# Substitutions in a nanobody against PqqD

The target is the pyrroloquinoline quinone biosynthesis peptide chaperone PqqD, from Gammaproteobacteria.

Target sequence: MHKPNIDIDEFKINPQYRLQFEEAQSCYVLLFPEGLIKLSDSAAAILERCQQATTLGKLVEELKIAFPGVDGLEDDVRAFLVDALQEDWVLSAHSENV

Starting nanobody (VHH), numbered sequentially along the chain: QWQLVESGGGLVQAGGSLRLSCTASGFSISKYPMGWYRQTAGNEREWVAFIARYGLTDYADSVKGRFTISRDNAKNTVYLQMNSLKPEDTAVYYCATHKLSGVLSTDAPGYWGQGTPVTVSS

All structures here are computer models, and the effects on binding are predicted from them rather than measured.

## Round 1: L56P, D58P, S105E

In the binder's CDR2, L56P replaces a leucine lying against target V70, L73 and D76, and D58P removes hydrogen bonds to target S40 and S42. In CDR3, S105E changes a serine that grazes target I37, K38 and W89. Predicted affinity is far lower, and no reliable pose emerges. The prolines may distort CDR2, though no substitution is tested alone.

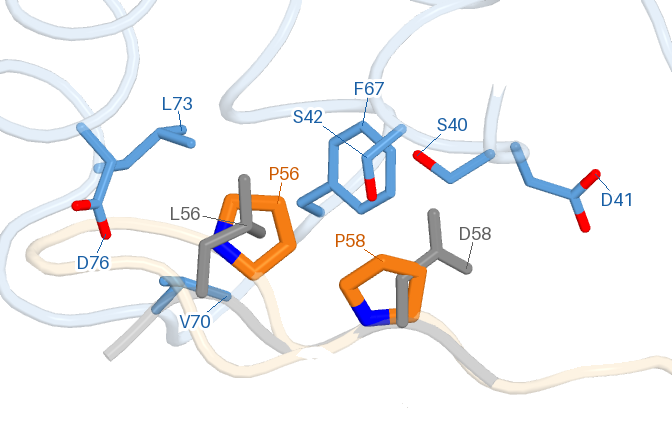
D58P and L56P overlaid on the earlier pose near target S40, S42 and D76, with old side chains gray, new ones orange and target residues blue. Throughout, dashed lines are the polar contacts of just the one model drawn; the text counts only contacts that most of the models share.

## Round 2: T106V

T106V swaps a hydroxyl for a methyl in a CDR3 residue resting on target S40. Predicted affinity is essentially unchanged, so the start remains the running best. The valine touches target K38 as well as S40, while binder W47 leaves S40. The hydroxyl appears dispensable.

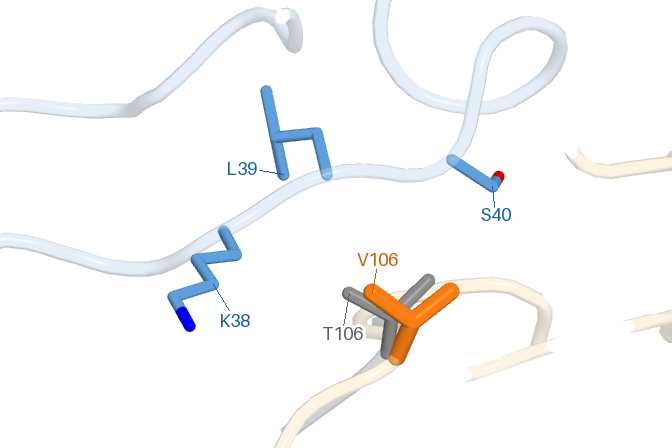
T106V beside target K38, L39 and S40.

## Round 3: G55F, L100K, S101R

G55F alters a CDR2 glycine whose backbone hydrogen-bonds to target D76, while L100K and S101R change CDR3 residues that only brush target D83. The variant is a far poorer predicted binder, with no dependable pose. Crowding at position 55 is one possible cause.

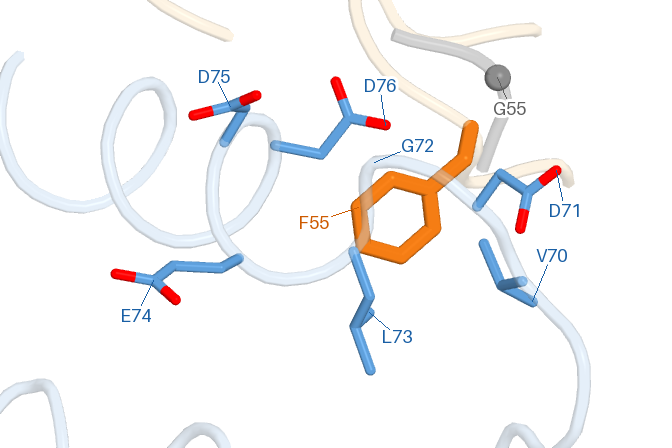
G55F overlaid on the earlier pose near target V70 through D76.

## Round 4: S101F, G102L, S105D

S101F and S105D replace CDR3 serines with only marginal target contact, and G102L replaces a glycine whose backbone bonds to target D83. The predicted effect is neutral, and none is kept. F101 meets target F80, L102 engages target S40 and A43, and binder V103 gains target I37 and W89. Binder W47 and T106 lose target S40, perhaps offsetting those gains.

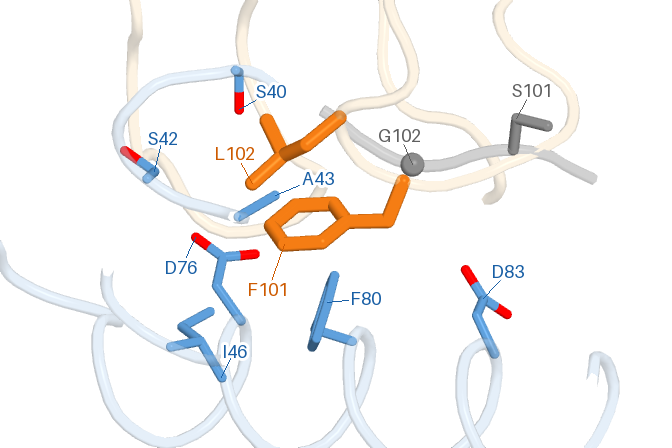
G102L and S101F near target S40, A43 and F80, with the old binder overlaid on the new pose.

## Round 5: G55I

G55I adds a branched side chain where the binder's backbone bonds to target D76. The predicted effect is strongly negative, and the complex cannot be modelled with confidence. Together with round 3, this suggests that the turn needs glycine's small size or flexibility.

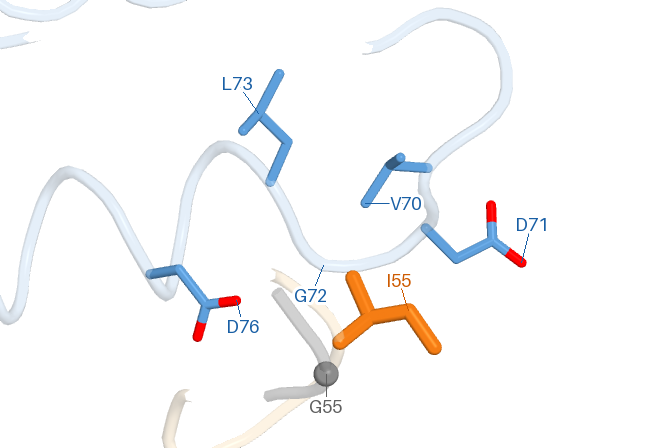
G55I near target V70, G72, L73 and D76.

## Round 6: A52G, H98Y, T106E

A52G removes a CDR2 methyl touching target D76, H98Y changes a CDR3 residue without steady target contact, and T106E puts an acid where threonine meets target S40. Predicted affinity is much lower. With no trustworthy pose, the cause remains unassigned.

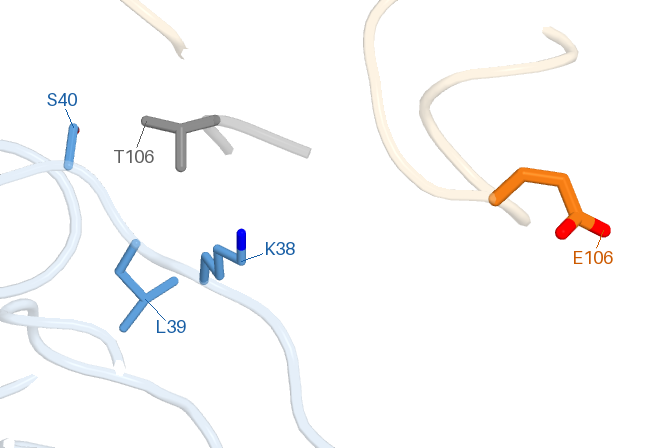
T106E overlaid on the earlier pose beside target K38, L39 and S40.

## Round 7: L104V

L104V shortens a CDR3 side chain that contacts target S42, A43 and F80. This is a better predicted binder and becomes the running best. V104 lies along target K38, L39 and S40, pairing backbone to backbone with K38. Binder L100 now rests on target D83 and W89, and binder S101 on target F80. Valine favors an extended backbone, which may help CDR3 align with the target's strand.

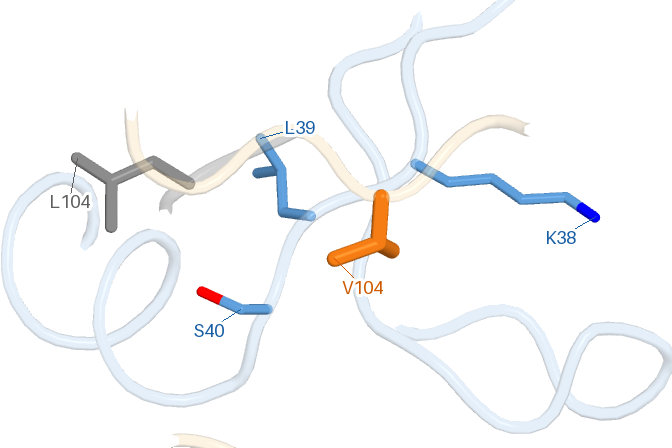
L104V beside target K38, L39 and S40, with the old binder overlaid on the new pose.

## Round 8: Y54H

Y54H shrinks a CDR2 ring lying across target G72, D75 and D76. Predicted affinity is far lower, and the binder's placement becomes uncertain. Histidine, smaller and more polar, probably covers this surface less well.

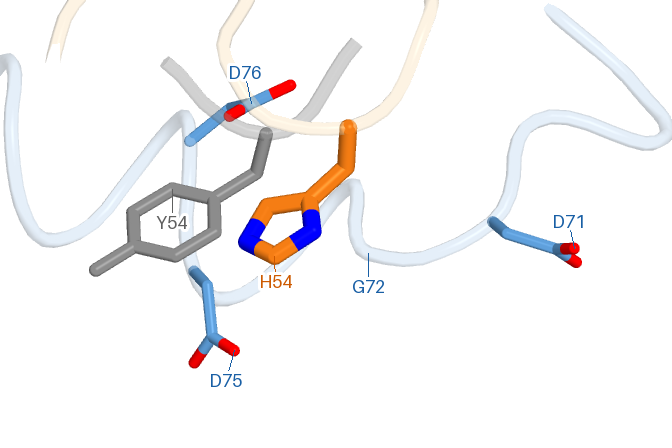
Y54H near target G72, D75 and D76.

## Round 9: L56I, L100R, G102S

L56I reshapes the leucine touching target S42, V70, L73 and D76. L100R replaces one on target D83, E87 and W89, and G102S changes a glycine now backbone-paired with target S40. The result is a poorer predicted binder. I56 reaches target F67 but loses S42 and V70, R100 forms a salt bridge with target E87, and S102 bonds to target D83 instead of S40. Binder S101 and V103 lose hydrophobic contacts, which may outweigh the new polar ones.

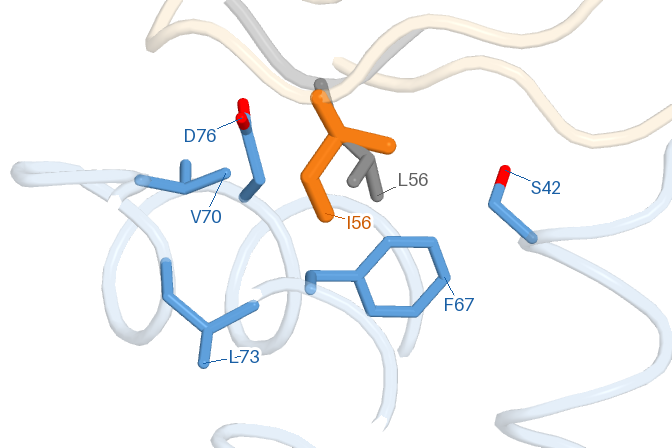
L56I among target F67, V70, L73 and D76.

## Round 10: L56S

L56S puts a small polar residue in place of the leucine against target V70 and L73. The predicted effect is strongly negative, with no reliable pose. Serine presumably leaves this hydrophobic patch uncovered.

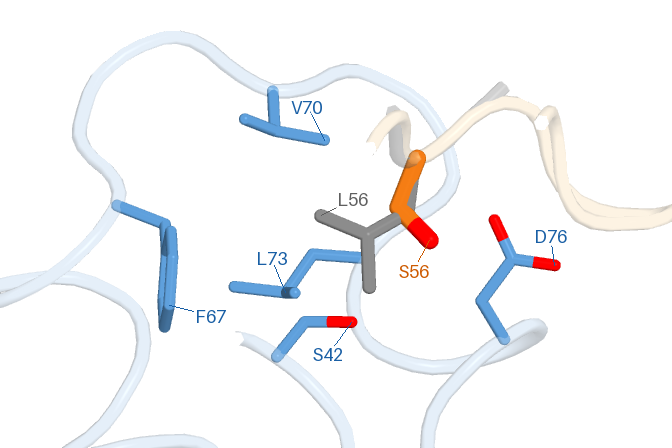
L56S overlaid on the earlier pose near target F67, V70 and L73.

## Round 11: Y54R

Y54R exchanges the tyrosine on target G72, D75 and D76 for a positive side chain. The variant is a much poorer predicted binder and lacks a credible pose. Despite the two aspartates, this surface seems to prefer a broad ring to a complementary charge.

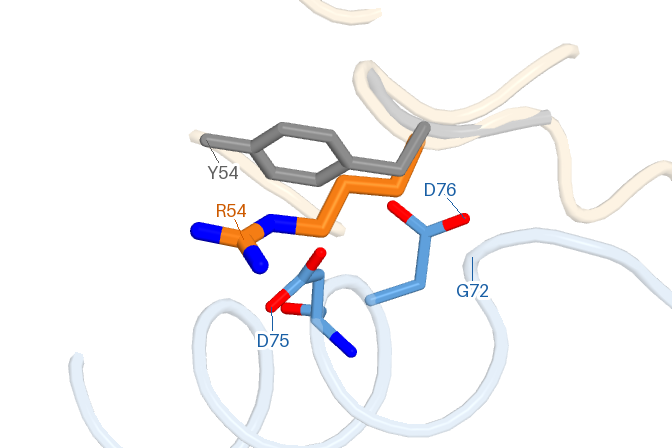
Y54R overlaid on the earlier pose near target G72, D75 and D76.

## Round 12: Y54N, S101D, S105L

Y54N removes the ring from target G72, D75 and D76. S101D changes a serine contacting target F80 and D83, and S105L removes a hydroxyl bonded to target K38's backbone. Predicted affinity is far lower, and no clear pose results. Losing the ring could suffice, though an acid near target D83 may also hurt.

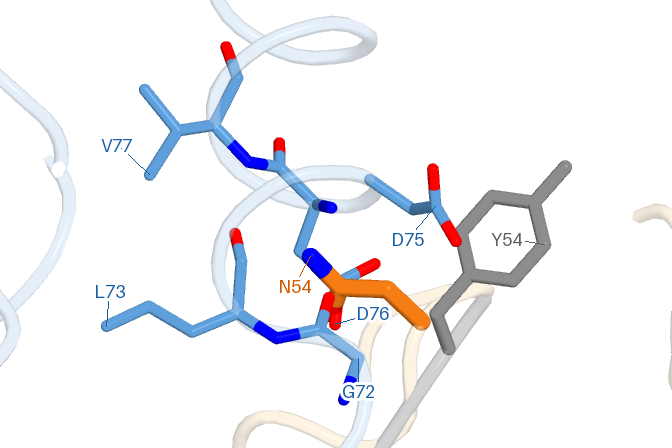
Y54N overlaid on the earlier pose near target G72, D75 and D76.

## Round 13: S105W

S105W puts a bulky indole where serine bonds to target K38's backbone. The predicted effect is sharply negative, leaving the pose unresolved. The lost hydroxyl, the added bulk or both may disturb pairing with the strand.

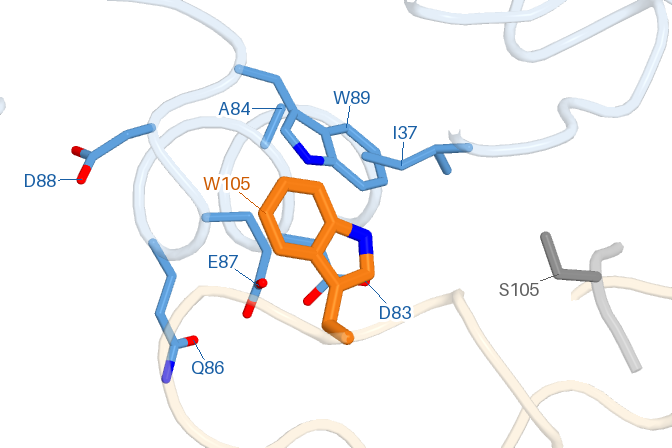
S105W overlaid on the earlier pose near target I37, E87 and W89.

## Round 14: A52V, D58N, S101H

A52V enlarges the alanine on target D76, D58N neutralizes the aspartate bonded to target S40 and S42, and S101H replaces the serine at target F80 and D83. This is a far poorer predicted binder. No dependable pose is available to show whether crowding or altered hydrogen bonding matters more.

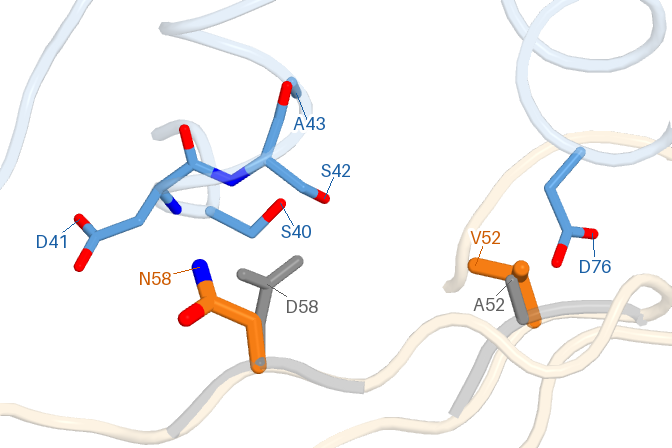
D58N and A52V overlaid on the earlier pose near target S40, S42 and D76.

## Round 15: Y54R, L56I, V104L

Y54R and L56I alter two residues packed around target D76, while V104L restores leucine where valine follows target K38 to S40. Predicted affinity is much lower, without a reliable pose. Rounds 7 and 11 suggest that both V104L and Y54R contribute.

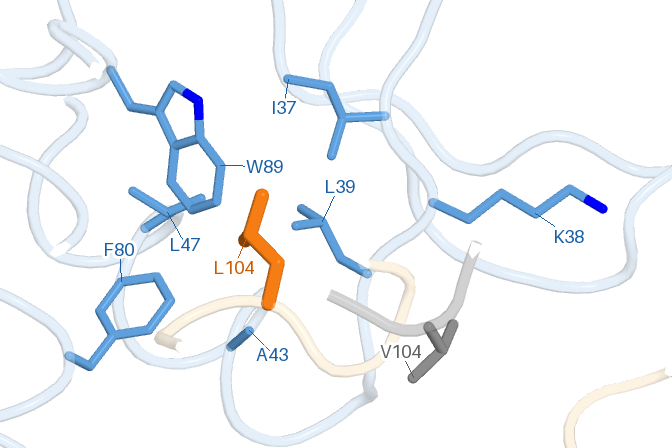
V104L overlaid on the earlier pose near target K38, L39 and F80.

## Round 16: K31D, H98G, P109V

K31D in CDR1, with H98G and P109V in CDR3, changes residues that have no steady target contact. Predicted affinity is higher, and all three join L104V in the running best. The new residues make no steady contact either, so the interface does not explain the gain. An effect on loop shape is possible.

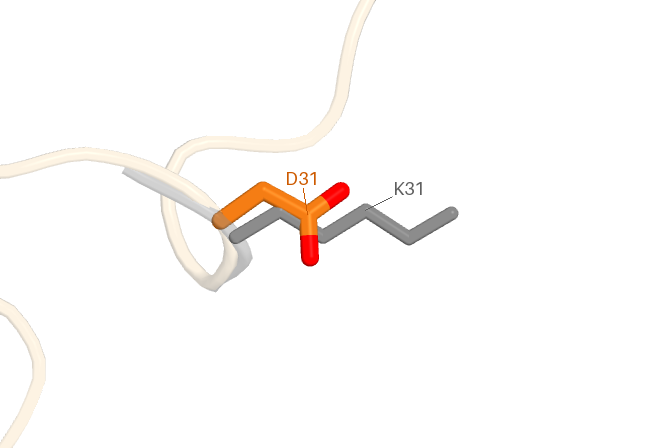
K31D, with no target residue close enough to draw.

## Round 17: G102I

G102I adds bulk to the glycine backbone-paired with target S40. The predicted effect is negative. I102 touches target A43 and F80 and still bonds to S40, but no longer backbone to backbone. Glycine may let the loop sit more comfortably, although leucine was tolerated in round 4's different context.

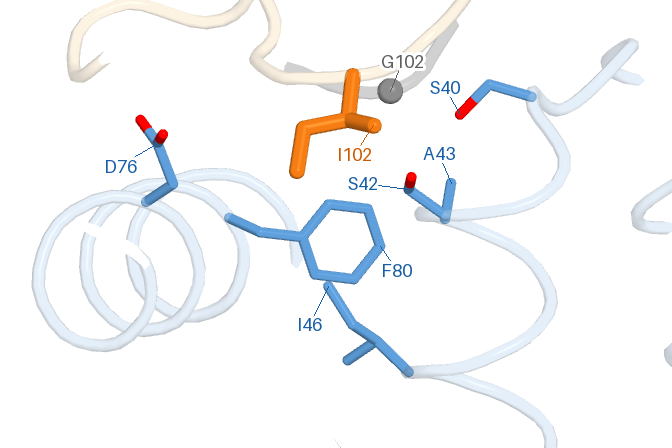
G102I near target S40, A43 and F80.

## Round 18: Y54H, L100K, G102Q

Y54H changes the ring on target G72, D75 and D76, L100K the leucine on target D83, E87 and W89, and G102Q the glycine at target S40. The variant is a far poorer predicted binder. K100 forms a salt bridge with target E87 but leaves D83 and W89, and Q102 adds target A43 and F80. H54 keeps tyrosine's partners, yet binder R53 loses its backbone bond to target D76. Round 8 makes Y54H a likely contributor.

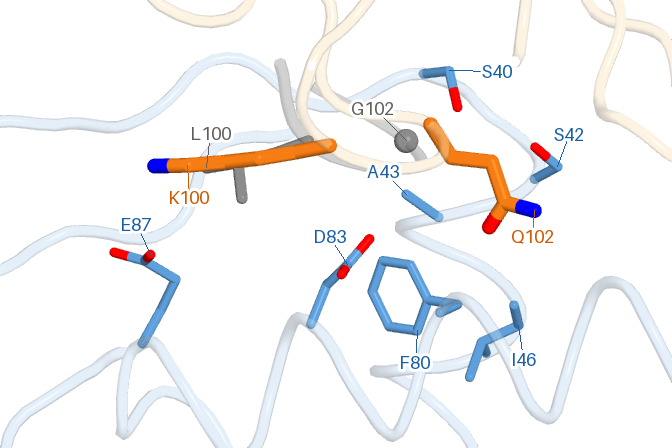
G102Q and L100K near target S40, F80, D83 and E87.

## Round 19: L56F, D58E, S105T

L56F enlarges the leucine against target F67, V70 and L73. D58E lengthens the acid bonded to target S40 and S42, and S105T adds a methyl to the serine bonded to target K38. Predicted affinity is far lower. F56 and E58 keep largely the same partners, while T105 touches K38 without the hydrogen bond. That loss or a strained fit may contribute, but the contacts hardly explain so large a drop.

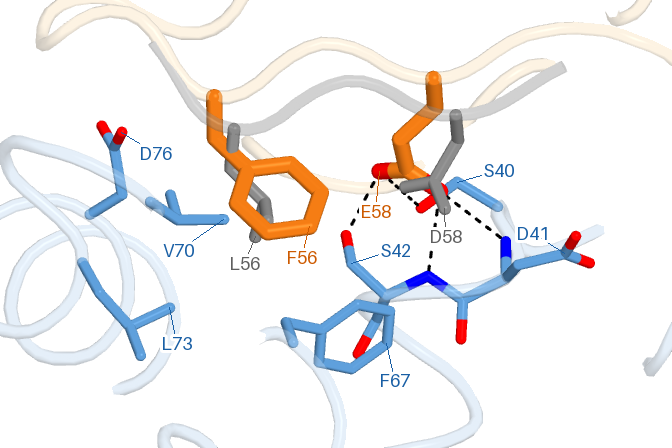
L56F and D58E near target S40, S42, F67, V70 and L73.

## The best design and what PqqD wants

The overall best carries K31D, H98G, L104V and P109V. It is a far better predicted binder than the start, with an interface modelled at moderate confidence.

Final sequence: QWQLVESGGGLVQAGGSLRLSCTASGFSISDYPMGWYRQTAGNEREWVAFIARYGLTDYADSVKGRFTISRDNAKNTVYLQMNSLKPEDTAVYYCATGKLSGVVSTDAVGYWGQGTPVTVSS

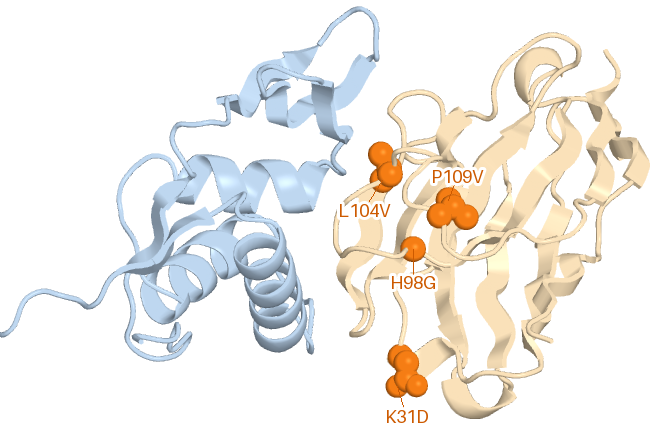
The final complex, with the target pale blue, the binder pale orange and side chains that differ from the start as orange spheres.

The predictions favor a CDR2 whose backbone, from R53 to L56, hydrogen-bonds to target D76. Single substitutions support a broad tyrosine ring at 54, glycine at 55 and a hydrophobic leucine at 56, facing target F67, V70 and L73. Binder A52 rests on target D76 and binder D58 bonds to target S40 and S42, but both were changed only in combinations. The salt bridge from framework K64 to target D41 is untested.

In CDR3, the predictions favor compact residues along target K38 to S40: glycine at 102, valine at 104 and serine at 105. Binder L100 and V103 add hydrophobic cover for target W89.

The predictions disfavor bulk at binder positions 55 and 105, isoleucine at 102, and histidine or arginine at 54. Adding positive charge opposite the target's acids does not raise predicted affinity in any variant tried, even where a salt bridge forms.